Side-chain swaps in a nanobody directed at a PepSY domain-containing protein

The target is a PepSY domain-containing protein from Alphaproteobacteria.

Target sequence: MIRTGFAALALAGLTLPAGAMADTPPPPNAQPLSRIIATVEGSAQNLAYIEDVSWDDDGYWEVEYRTTEGREVEIRVDPVTGQNR

Starting nanobody, numbered sequentially along the chain: AVQLQASGGGFVQPGGSLRLSCAASGFTFSDLDMGWFRQAPGKEREFVSFILSDGIRIYYEDSVKGRFTISRDNSKNTVYLQMNSLRAEDTATYYCAASIFIVTPGKVRRQFYWGQGTQVTVSS

A model of the two together, with the target as the first chain:
């Protein structure tokens, strides 16, 4: 196993840490990132697994996932509602 | 380090069945999302099935739905792939995968760990 030094952050770090690299943080009423990930995993069509989630300075989560057919899909997710934009 | 030991491959006639097993160690198994991928010669590795750590959210590649069943036993740190109604097109090296999310500022990325492959050959 690769010990990256992020073990505690990885387990607890589905919330965005204060002082994240993004210049525009999520709004105060944003859902925890862990809930956003769970919502996408439960509702996205043909999802096999999520590859990446990145905060965009334009104010959304950019979620990349693989489909069950092997295609890569990218969606924009509203940080407050958890819905696709 | 996550260590994955896959087994259960072999030769089988079309219509037959095999059960693959993958034992995991070196991480808390109940935190892992587990899966199976396969690679035929000259082709890219492709997704077969994935089971999330909750044991409830399960995904399959379209051509294996209804024929393959993924399951996990957290008490044995093991994921299984029951393969029924096997076809020649299922011939491939099957790889067990474990994964976790890696968190960095402003980003969460899925990291995969791969086992050694086990060969499945479906031929008359």
């Amino acid at each position: 196993m690769i010990r990256t030094g992020f073990a505690a952050l990885a387990l607890a770090g589905l919330t965005l840490p204060a002082g994240a690299m993004a210049d525009t943080p999520p709004p105060p009423n944003a859902q925890p990132l862990s809930r956003i990930i769970a919502t996408v995993e439960g509702s996205a069509q043909n999802l096999a697994y999520i590859e990446d989630v990145s905060w965009d300075d334009d104010g959304y989560w950019e979620v990349e996932y693989r489909t069950t057919e092997g295609r890569e899909v990218e969606i924009r997710v509203d940080p407050v509602t958890g819905q696709n934009r | 380090a996550v260590q994955l030991q896959a087994s259960g491959g072999g030769f089988v006639q079309p219509g037959g069945s095999l059960r693959l097993s993958c034992a995991a160690s070196g991480f808390t198994f109940s935190d892992l999302d587990m899966g199976w991928f396969r690679q035929a010669p000259g082709k890219e590795r492709e997704f077969v099935s994935f089971i999330l750590s909750d044991g409830i959210r399960i995904y399959y590649e379209d051509s294996v739905k209804g024929r393959f069943t993924i399951s996990r036993d957290n008490s044995k740190n093991t994921v299984y792939l029951q393969m029924n109604s096997l076809r020649a097109e299922d011939t491939a090296t099957y790889y067990c995968a474990a994964s976790i999310f890696i968190v960095t500022p402003g980003k969460v990325r899925r990291q995969f760990y791969w086992g050694q492959g086990t060969q499945v050959t479906v031929s008359s």

All structures and binding outcomes described here are computational predictions rather than measurements.

1. The first candidate carries R110S, and its predicted affinity decreases sharply relative to the starting design. In the binder's CDR3, Arg110 forms a salt bridge with target Glu41, rests against Tyr49 and Glu51, and hydrogen-bonds to the backbones of Ile50 and Glu51. With serine, no reliable binding arrangement emerges, probably because so short a side chain cannot span these target residues.

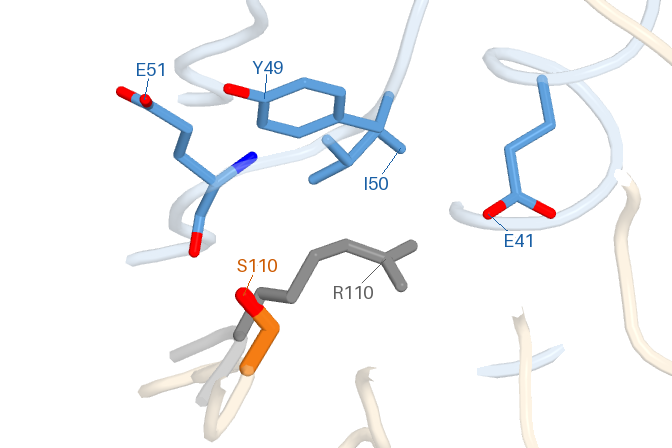
R110S overlaid on the starting pose, with the old side chain in gray, the new one in orange, and target Glu41, Tyr49, Ile50 and Glu51 in blue. Throughout, dashed lines are the polar contacts of just the one model drawn; only those that persist from model to model count as bonds in the text.

2. K107H, also in CDR3, is predicted to boost binding. The original lysine simply lies against target Asp52, whereas histidine hydrogen-bonds to it and also touches Ser54 on the same strand. Binder Arg109 loses its own contact with that aspartate. A compact ring with a directional hydrogen bond may suit this surface better than a flexible positive charge. This candidate becomes the incumbent.

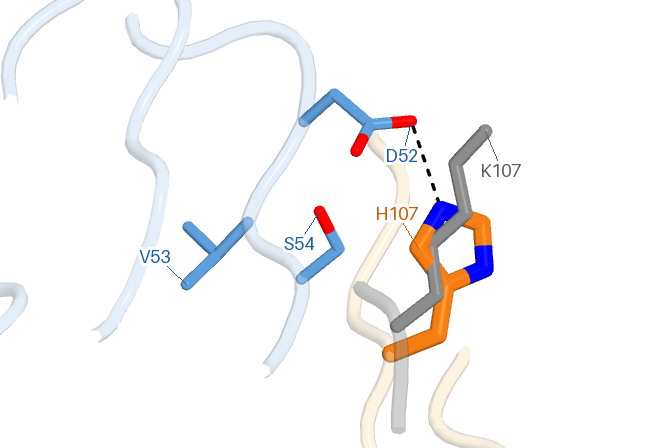
K107H beside target Asp52, Val53 and Ser54.

3. With L52Y+R57K in CDR2, predicted affinity increases. Binder Tyr52 keeps the leucine's contact with target Glu41, adds hydrogen bonds to that residue and the Ala48 backbone, and reaches target Tyr49. Binder Lys57 only grazes Glu41, where arginine made a salt bridge. Elsewhere, binder Asp62 gains hydrogen bonds to target Thr68, binder Tyr59 releases target Glu41 and Leu47, and binder Arg110 loses its salt bridge. The tyrosine is a plausible source of the gain, but this pair alone cannot establish that. Both swaps are carried forward.

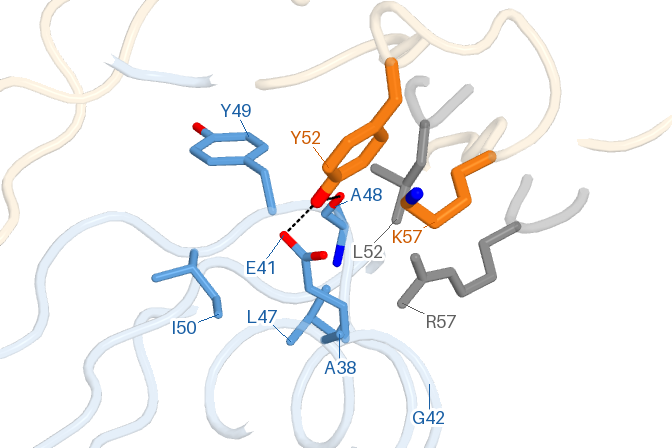
L52Y+R57K with target residues including Glu41, Leu47, Ala48 and Tyr49.

4. R110V is predicted to destabilize the complex severely. Even without its salt bridge, the incumbent's Arg110 lies along target Tyr49 and Glu51 and bonds to the backbones of Ile50 and Glu51. The valine candidate cannot be placed on the target with confidence, which suggests that the arginine matters for more than pairing with target Glu41.

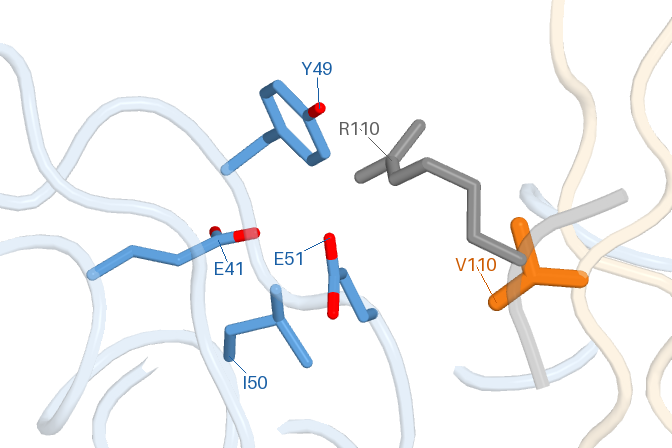
R110V superimposed on the incumbent's pose, with target Glu41, Tyr49, Ile50 and Glu51.

5. Predicted binding is greatly reduced by R109K+R110M. Binder Arg109 only brushes target Glu51 and Asp52, while its neighbor Arg110 engages the target strand from Tyr49 to Glu51. Replacing both leaves the complex without a dependable geometry. The old contacts point to position 110 as the likelier cause, although this candidate does not separate the two swaps.

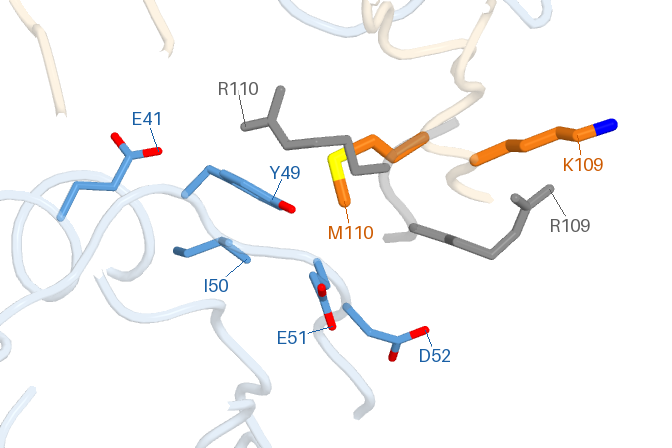
R109K+R110M laid over the incumbent's pose, with target Glu41 and Tyr49 through Asp52.

6. T28A leaves predicted binding essentially unchanged. Neither threonine nor alanine makes a persistent target contact from this CDR1 position, so trimming the side chain appears to cost the interface nothing and to offer nothing in return. The incumbent keeps Thr28.

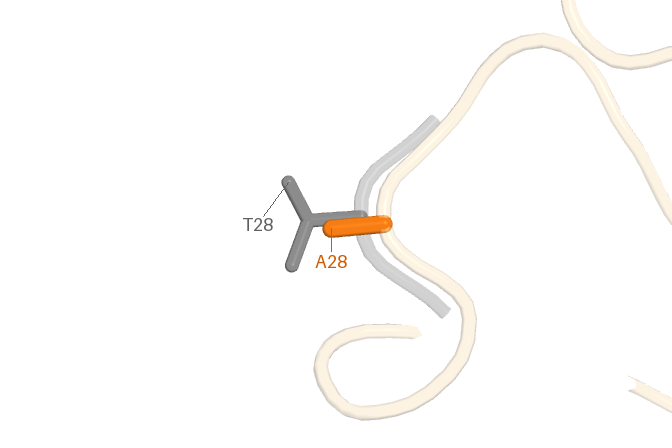
T28A, with no target residue near enough to be drawn.

7. For V108K, predicted affinity decreases steeply. Binder Val108, in CDR3, shares a main-chain hydrogen bond with target Val53, and the lysine candidate has no convincing bound pose. Lysine could in principle make the same bond, so the difficulty probably lies in bringing a long, charged side chain close to the target's nonpolar residues.

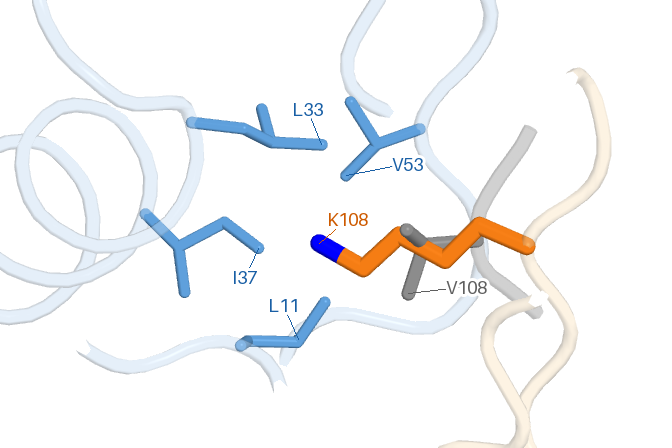
V108K overlaid on the incumbent's pose, with target Leu11, Leu33, Ile37 and Val53.

8. R110Y is predicted to diminish binding substantially. The arginine's contacts with target Tyr49, Ile50 and Glu51 give way to an uncertain placement of the whole binder. Tyrosine is large and can donate a hydrogen bond, but its rigid, neutral ring apparently cannot stand in for a flexible chain ending in a charged guanidinium group.

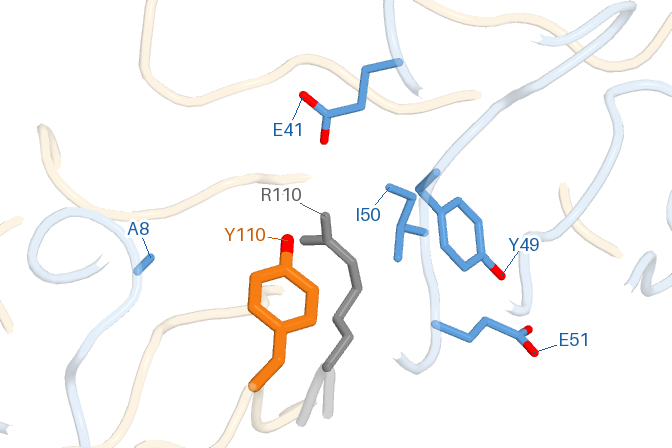
R110Y set onto the incumbent's pose, with target Ala8, Glu41 and Tyr49 through Glu51.

9. Predicted binding is reduced with V108L. Leucine retains the main-chain bond to target Val53 and adds packing against target Leu11, Leu16, Leu33 and Val53, while binder Tyr59 regains its contact with target Leu47. These additions do not explain the decline. The larger side chain may fit with some strain, and a longer set of contacts evidently need not mean a better prediction. Val108 stays in the binder.

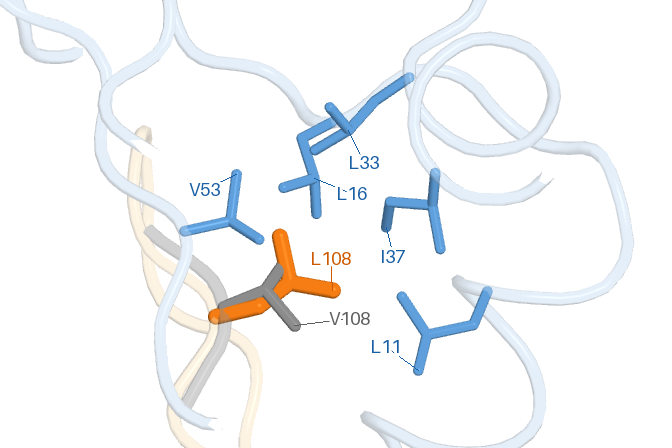
V108L among target Leu11, Leu16, Leu33, Ile37 and Val53.

10. R110M on its own is predicted to destabilize the complex strongly. Methionine has much of arginine's length and flexibility but lacks its charge and side-chain hydrogen-bond donors, and no trustworthy pose replaces the contacts along target Tyr49 to Glu51. This swap is thus sufficient for a large loss like that of candidate 5, without any change at binder Arg109.

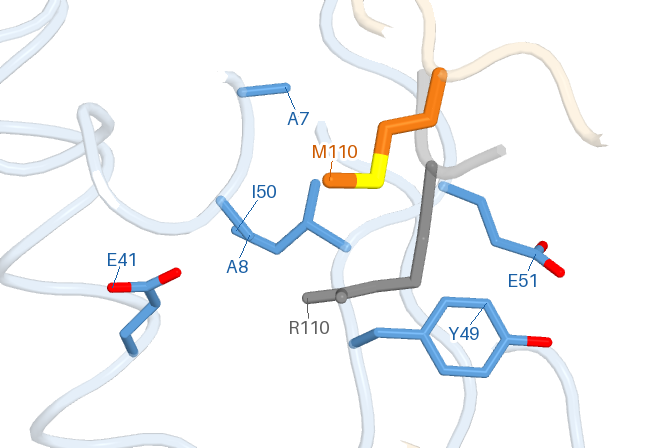
R110M with target Ala7, Ala8, Glu41 and Tyr49 through Glu51.

11. With T104E in CDR3, predicted affinity decreases. The threonine has no lasting target contact, the glutamate merely skims target Leu16, and neighboring binder Pro105 loses its contact with target Ala20. A charge beside this nonpolar target loop may shift the tip of CDR3 without finding a compensating partner. The swap is not retained.

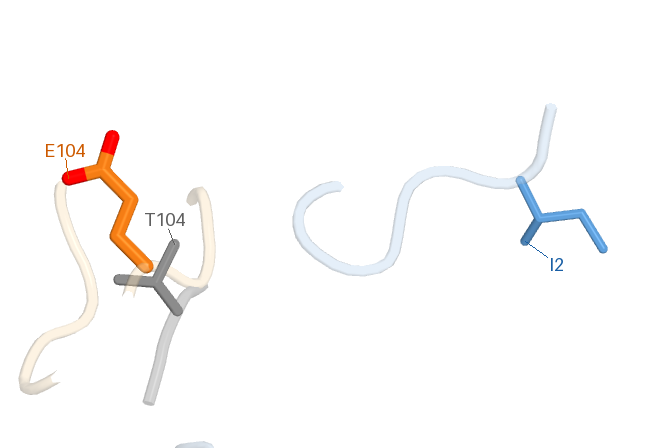
T104E shown with target Ile2.

12. The D31V candidate shows about the same predicted binding as the incumbent. Binder Asp31, in CDR1, touches target Leu9, whereas valine makes no consistent contact. That peripheral interaction seems to contribute little, and a hydrophobic side chain finds no replacement for it. The aspartate remains.

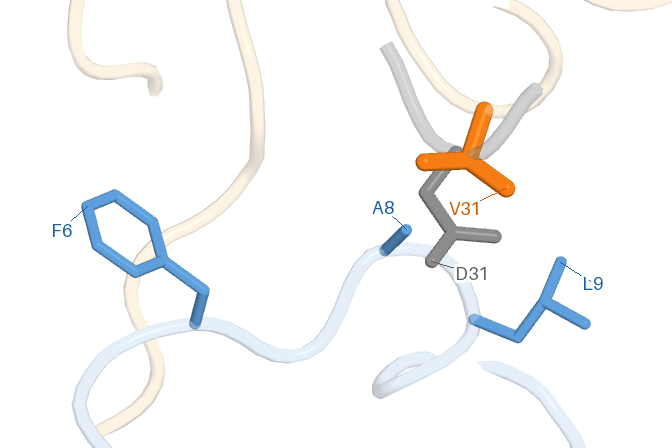
D31V near target Phe6, Ala8 and Leu9.

13. V108W is predicted to diminish binding drastically. Where valine supports a main-chain bond to target Val53, tryptophan yields no well-defined complex. Together with the lysine and leucine candidates, this suggests a preference for a small, beta-branched residue, which both takes up little room and favors the extended backbone needed to pair with a strand.

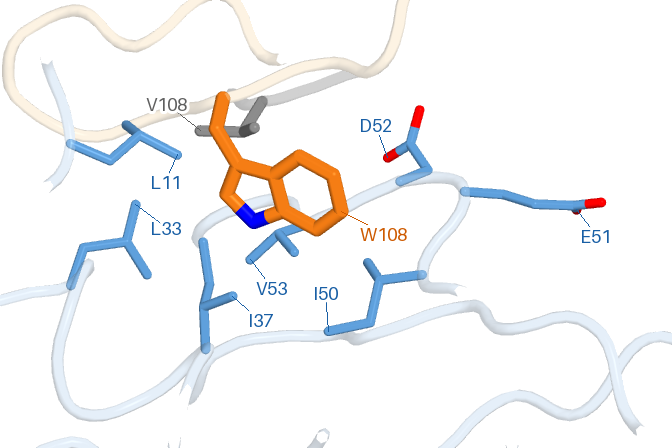
W108 of the V108W swap overlaid on the incumbent's pose, with target Leu11, Leu33, Ile37 and Ile50 through Val53.

14. F112R brings a large decrease in predicted affinity. Binder Phe112, in CDR3, sits against target Tyr49. Arginine trades that contact for a salt bridge with target Glu51, and binder Tyr52 loses its hydrogen bond to the target Ala48 backbone. The new charge pair appears to be poor compensation for disturbing the aromatic packing around Tyr49.

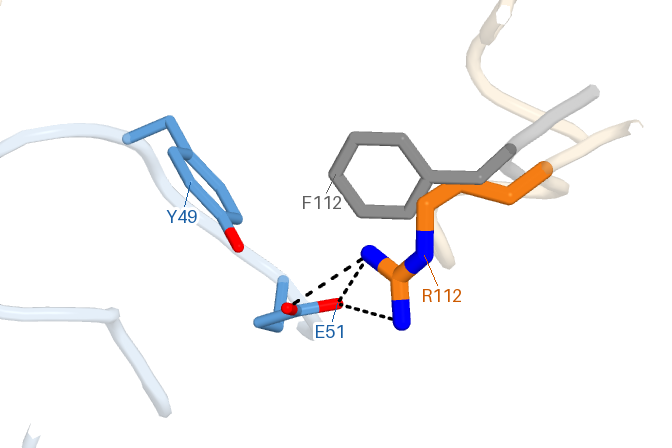
F112R beside target Tyr49 and Glu51.

15. Predicted binding is markedly reduced by H107Y. The incumbent's histidine hydrogen-bonds to target Asp52 and touches Ser54, but the tyrosine candidate settles into no reliable pose. An aromatic ring alone therefore seems insufficient here. Tyrosine holds its polar group farther from the backbone, perhaps too far to meet the aspartate in the same way.

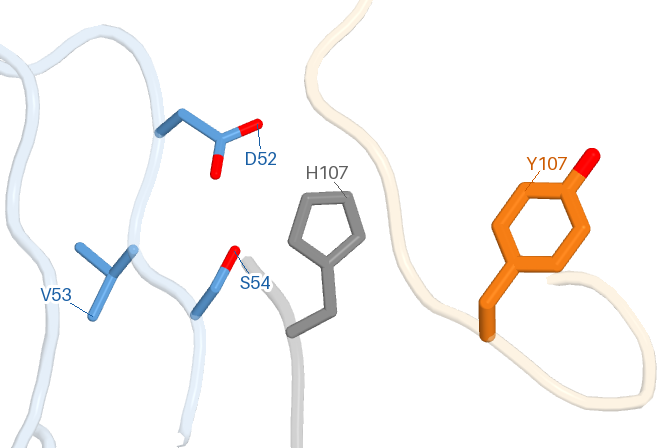
H107Y superimposed on the incumbent's pose, with target Asp52, Val53 and Ser54.

16. F50Y+Y52W, in CDR2, is predicted to destabilize the complex. Binder position 50 contacts target Tyr49 with either ring. Binder Trp52 rests against target Thr4 and Glu41, but lacks the tyrosine's hydrogen bonds and its contact with Tyr49. Binder Asp33 gains a bond to the target Gly5 backbone, while binder Asp62 loses its bonds to target Thr68. The lost polar interactions may outweigh the additions, though neither swap is tested alone. The incumbent stands.

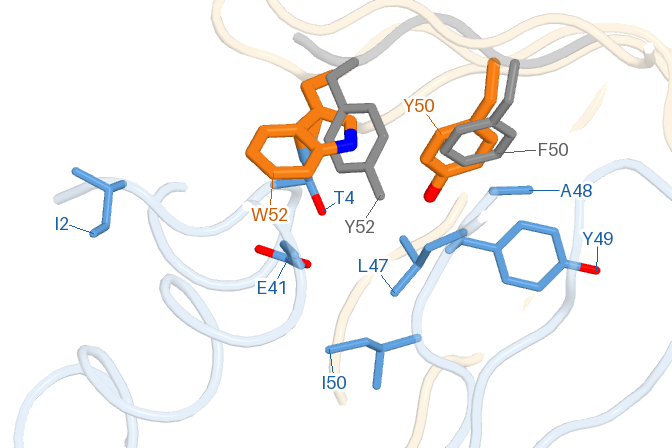
F50Y+Y52W with target residues including Thr4, Glu41, Ala48 and Tyr49.

17. With R110I, predicted affinity decreases sharply. Isoleucine offers nonpolar bulk in place of the arginine that runs along target Tyr49 to Glu51, and the binder's position becomes uncertain. Since serine, valine, tyrosine and methionine fare similarly, the site seems to depend on arginine's combination of reach, charge and hydrogen bonding.

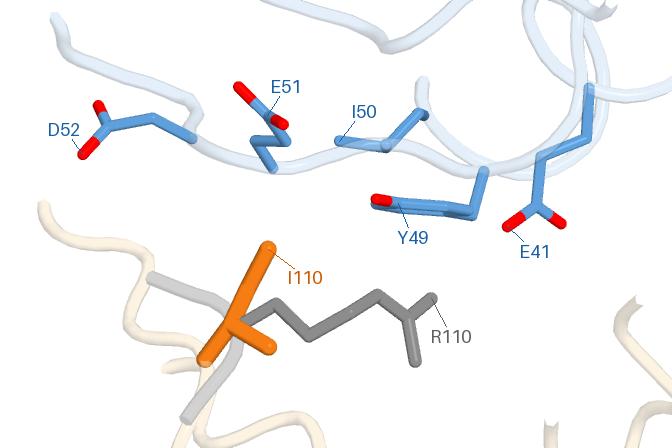
R110I laid over the incumbent's pose, with target Glu41 and Tyr49 through Asp52.

18. K57R is predicted to stabilize the complex. Lysine makes only glancing contact with Glu41 on the target helix, whereas the restored arginine forms a salt bridge, plausibly because its longer, forked side chain meets the carboxylate more easily. Binder Asp31 also gains a contact with target Met1. This candidate becomes the incumbent. As it differs from candidate 2 only by L52Y, the gain in candidate 3 can now be credited to the tyrosine.

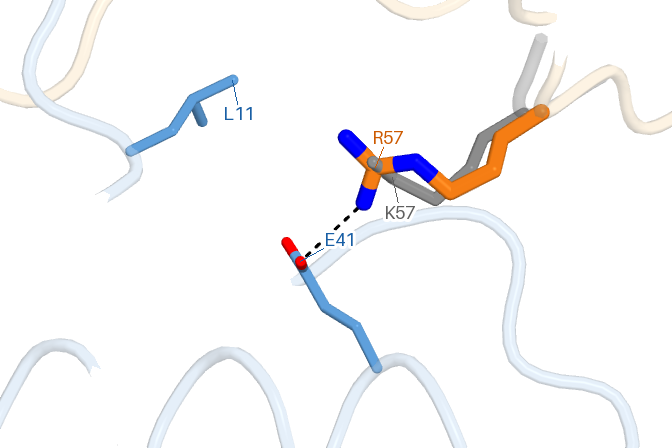
K57R with target Leu11 and Glu41.

19. S99E is predicted to diminish binding severely. Binder Ser99, near the start of CDR3, has no stable target contact, yet glutamate leaves the binder without a credible pose. The contacts offer no explanation. One possibility is that a larger, charged residue disturbs the shape of the loop. The incumbent is retained.

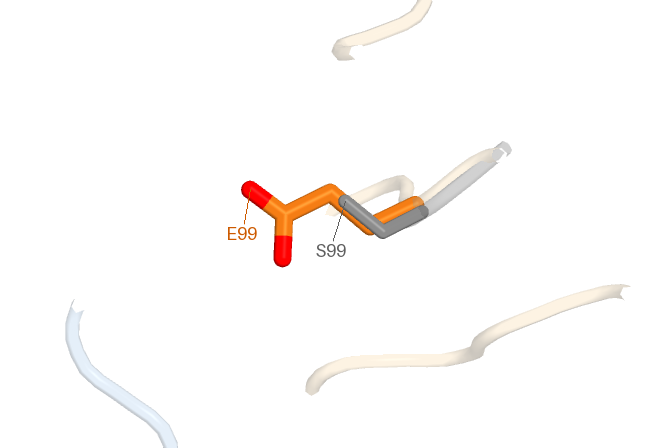
S99E overlaid on the incumbent's pose, with no target residue close enough to appear.

The best design overall is candidate 18, which differs from the start by L52Y+K107H. Its predicted binding is greatly improved over that of the starting nanobody, and its interface is modelled with confidence.

Final sequence: AVQLQASGGGFVQPGGSLRLSCAASGFTFSDLDMGWFRQAPGKEREFVSFIYSDGIRIYYEDSVKGRFTISRDNSKNTVYLQMNSLRAEDTATYYCAASIFIVTPGHVRRQFYWGQGTQVTVSS

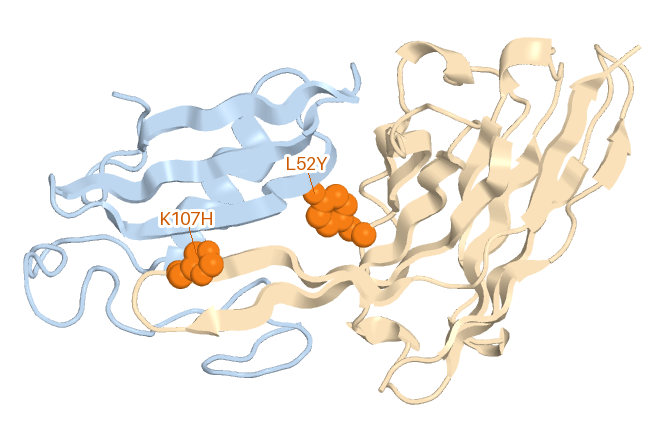
The whole final complex, with the target in pale blue, the binder in pale orange, and the side chains changed by L52Y+K107H as orange spheres.

The predictions favor a binder whose CDR3 runs along the target strand from Tyr49 to Trp55. Binder Gly106, Val108 and Arg110 make main-chain hydrogen bonds with target Trp55, Val53 and Glu51, respectively, but side chains matter here too. Position 110 calls for arginine, since every replacement tried brings a large predicted loss. Position 108 favors compact valine over longer or charged residues, and position 107 favors histidine, which hydrogen-bonds to target Asp52, over lysine or tyrosine.

They also favor an aromatic enclosure for target Tyr49, supplied by binder Phe37 and Phe47 in the framework, Phe50 and Tyr52 in CDR2, and Phe112 in CDR3, although the framework pair is not varied here. Tyrosine suits binder position 52, apparently because it combines ring packing with a hydrogen bond to the target Ala48 backbone. At binder position 57, arginine is preferred to lysine as a partner for target Glu41.

The swaps tried at binder positions 28 and 31 make little predicted difference. The predictions argue against glutamate at binder positions 99 and 104, despite the lack of steady contacts there, against the F50Y+Y52W pair, against enlarging Val108 for extra packing, and against exchanging the aromatic contact of Phe112 for a salt bridge.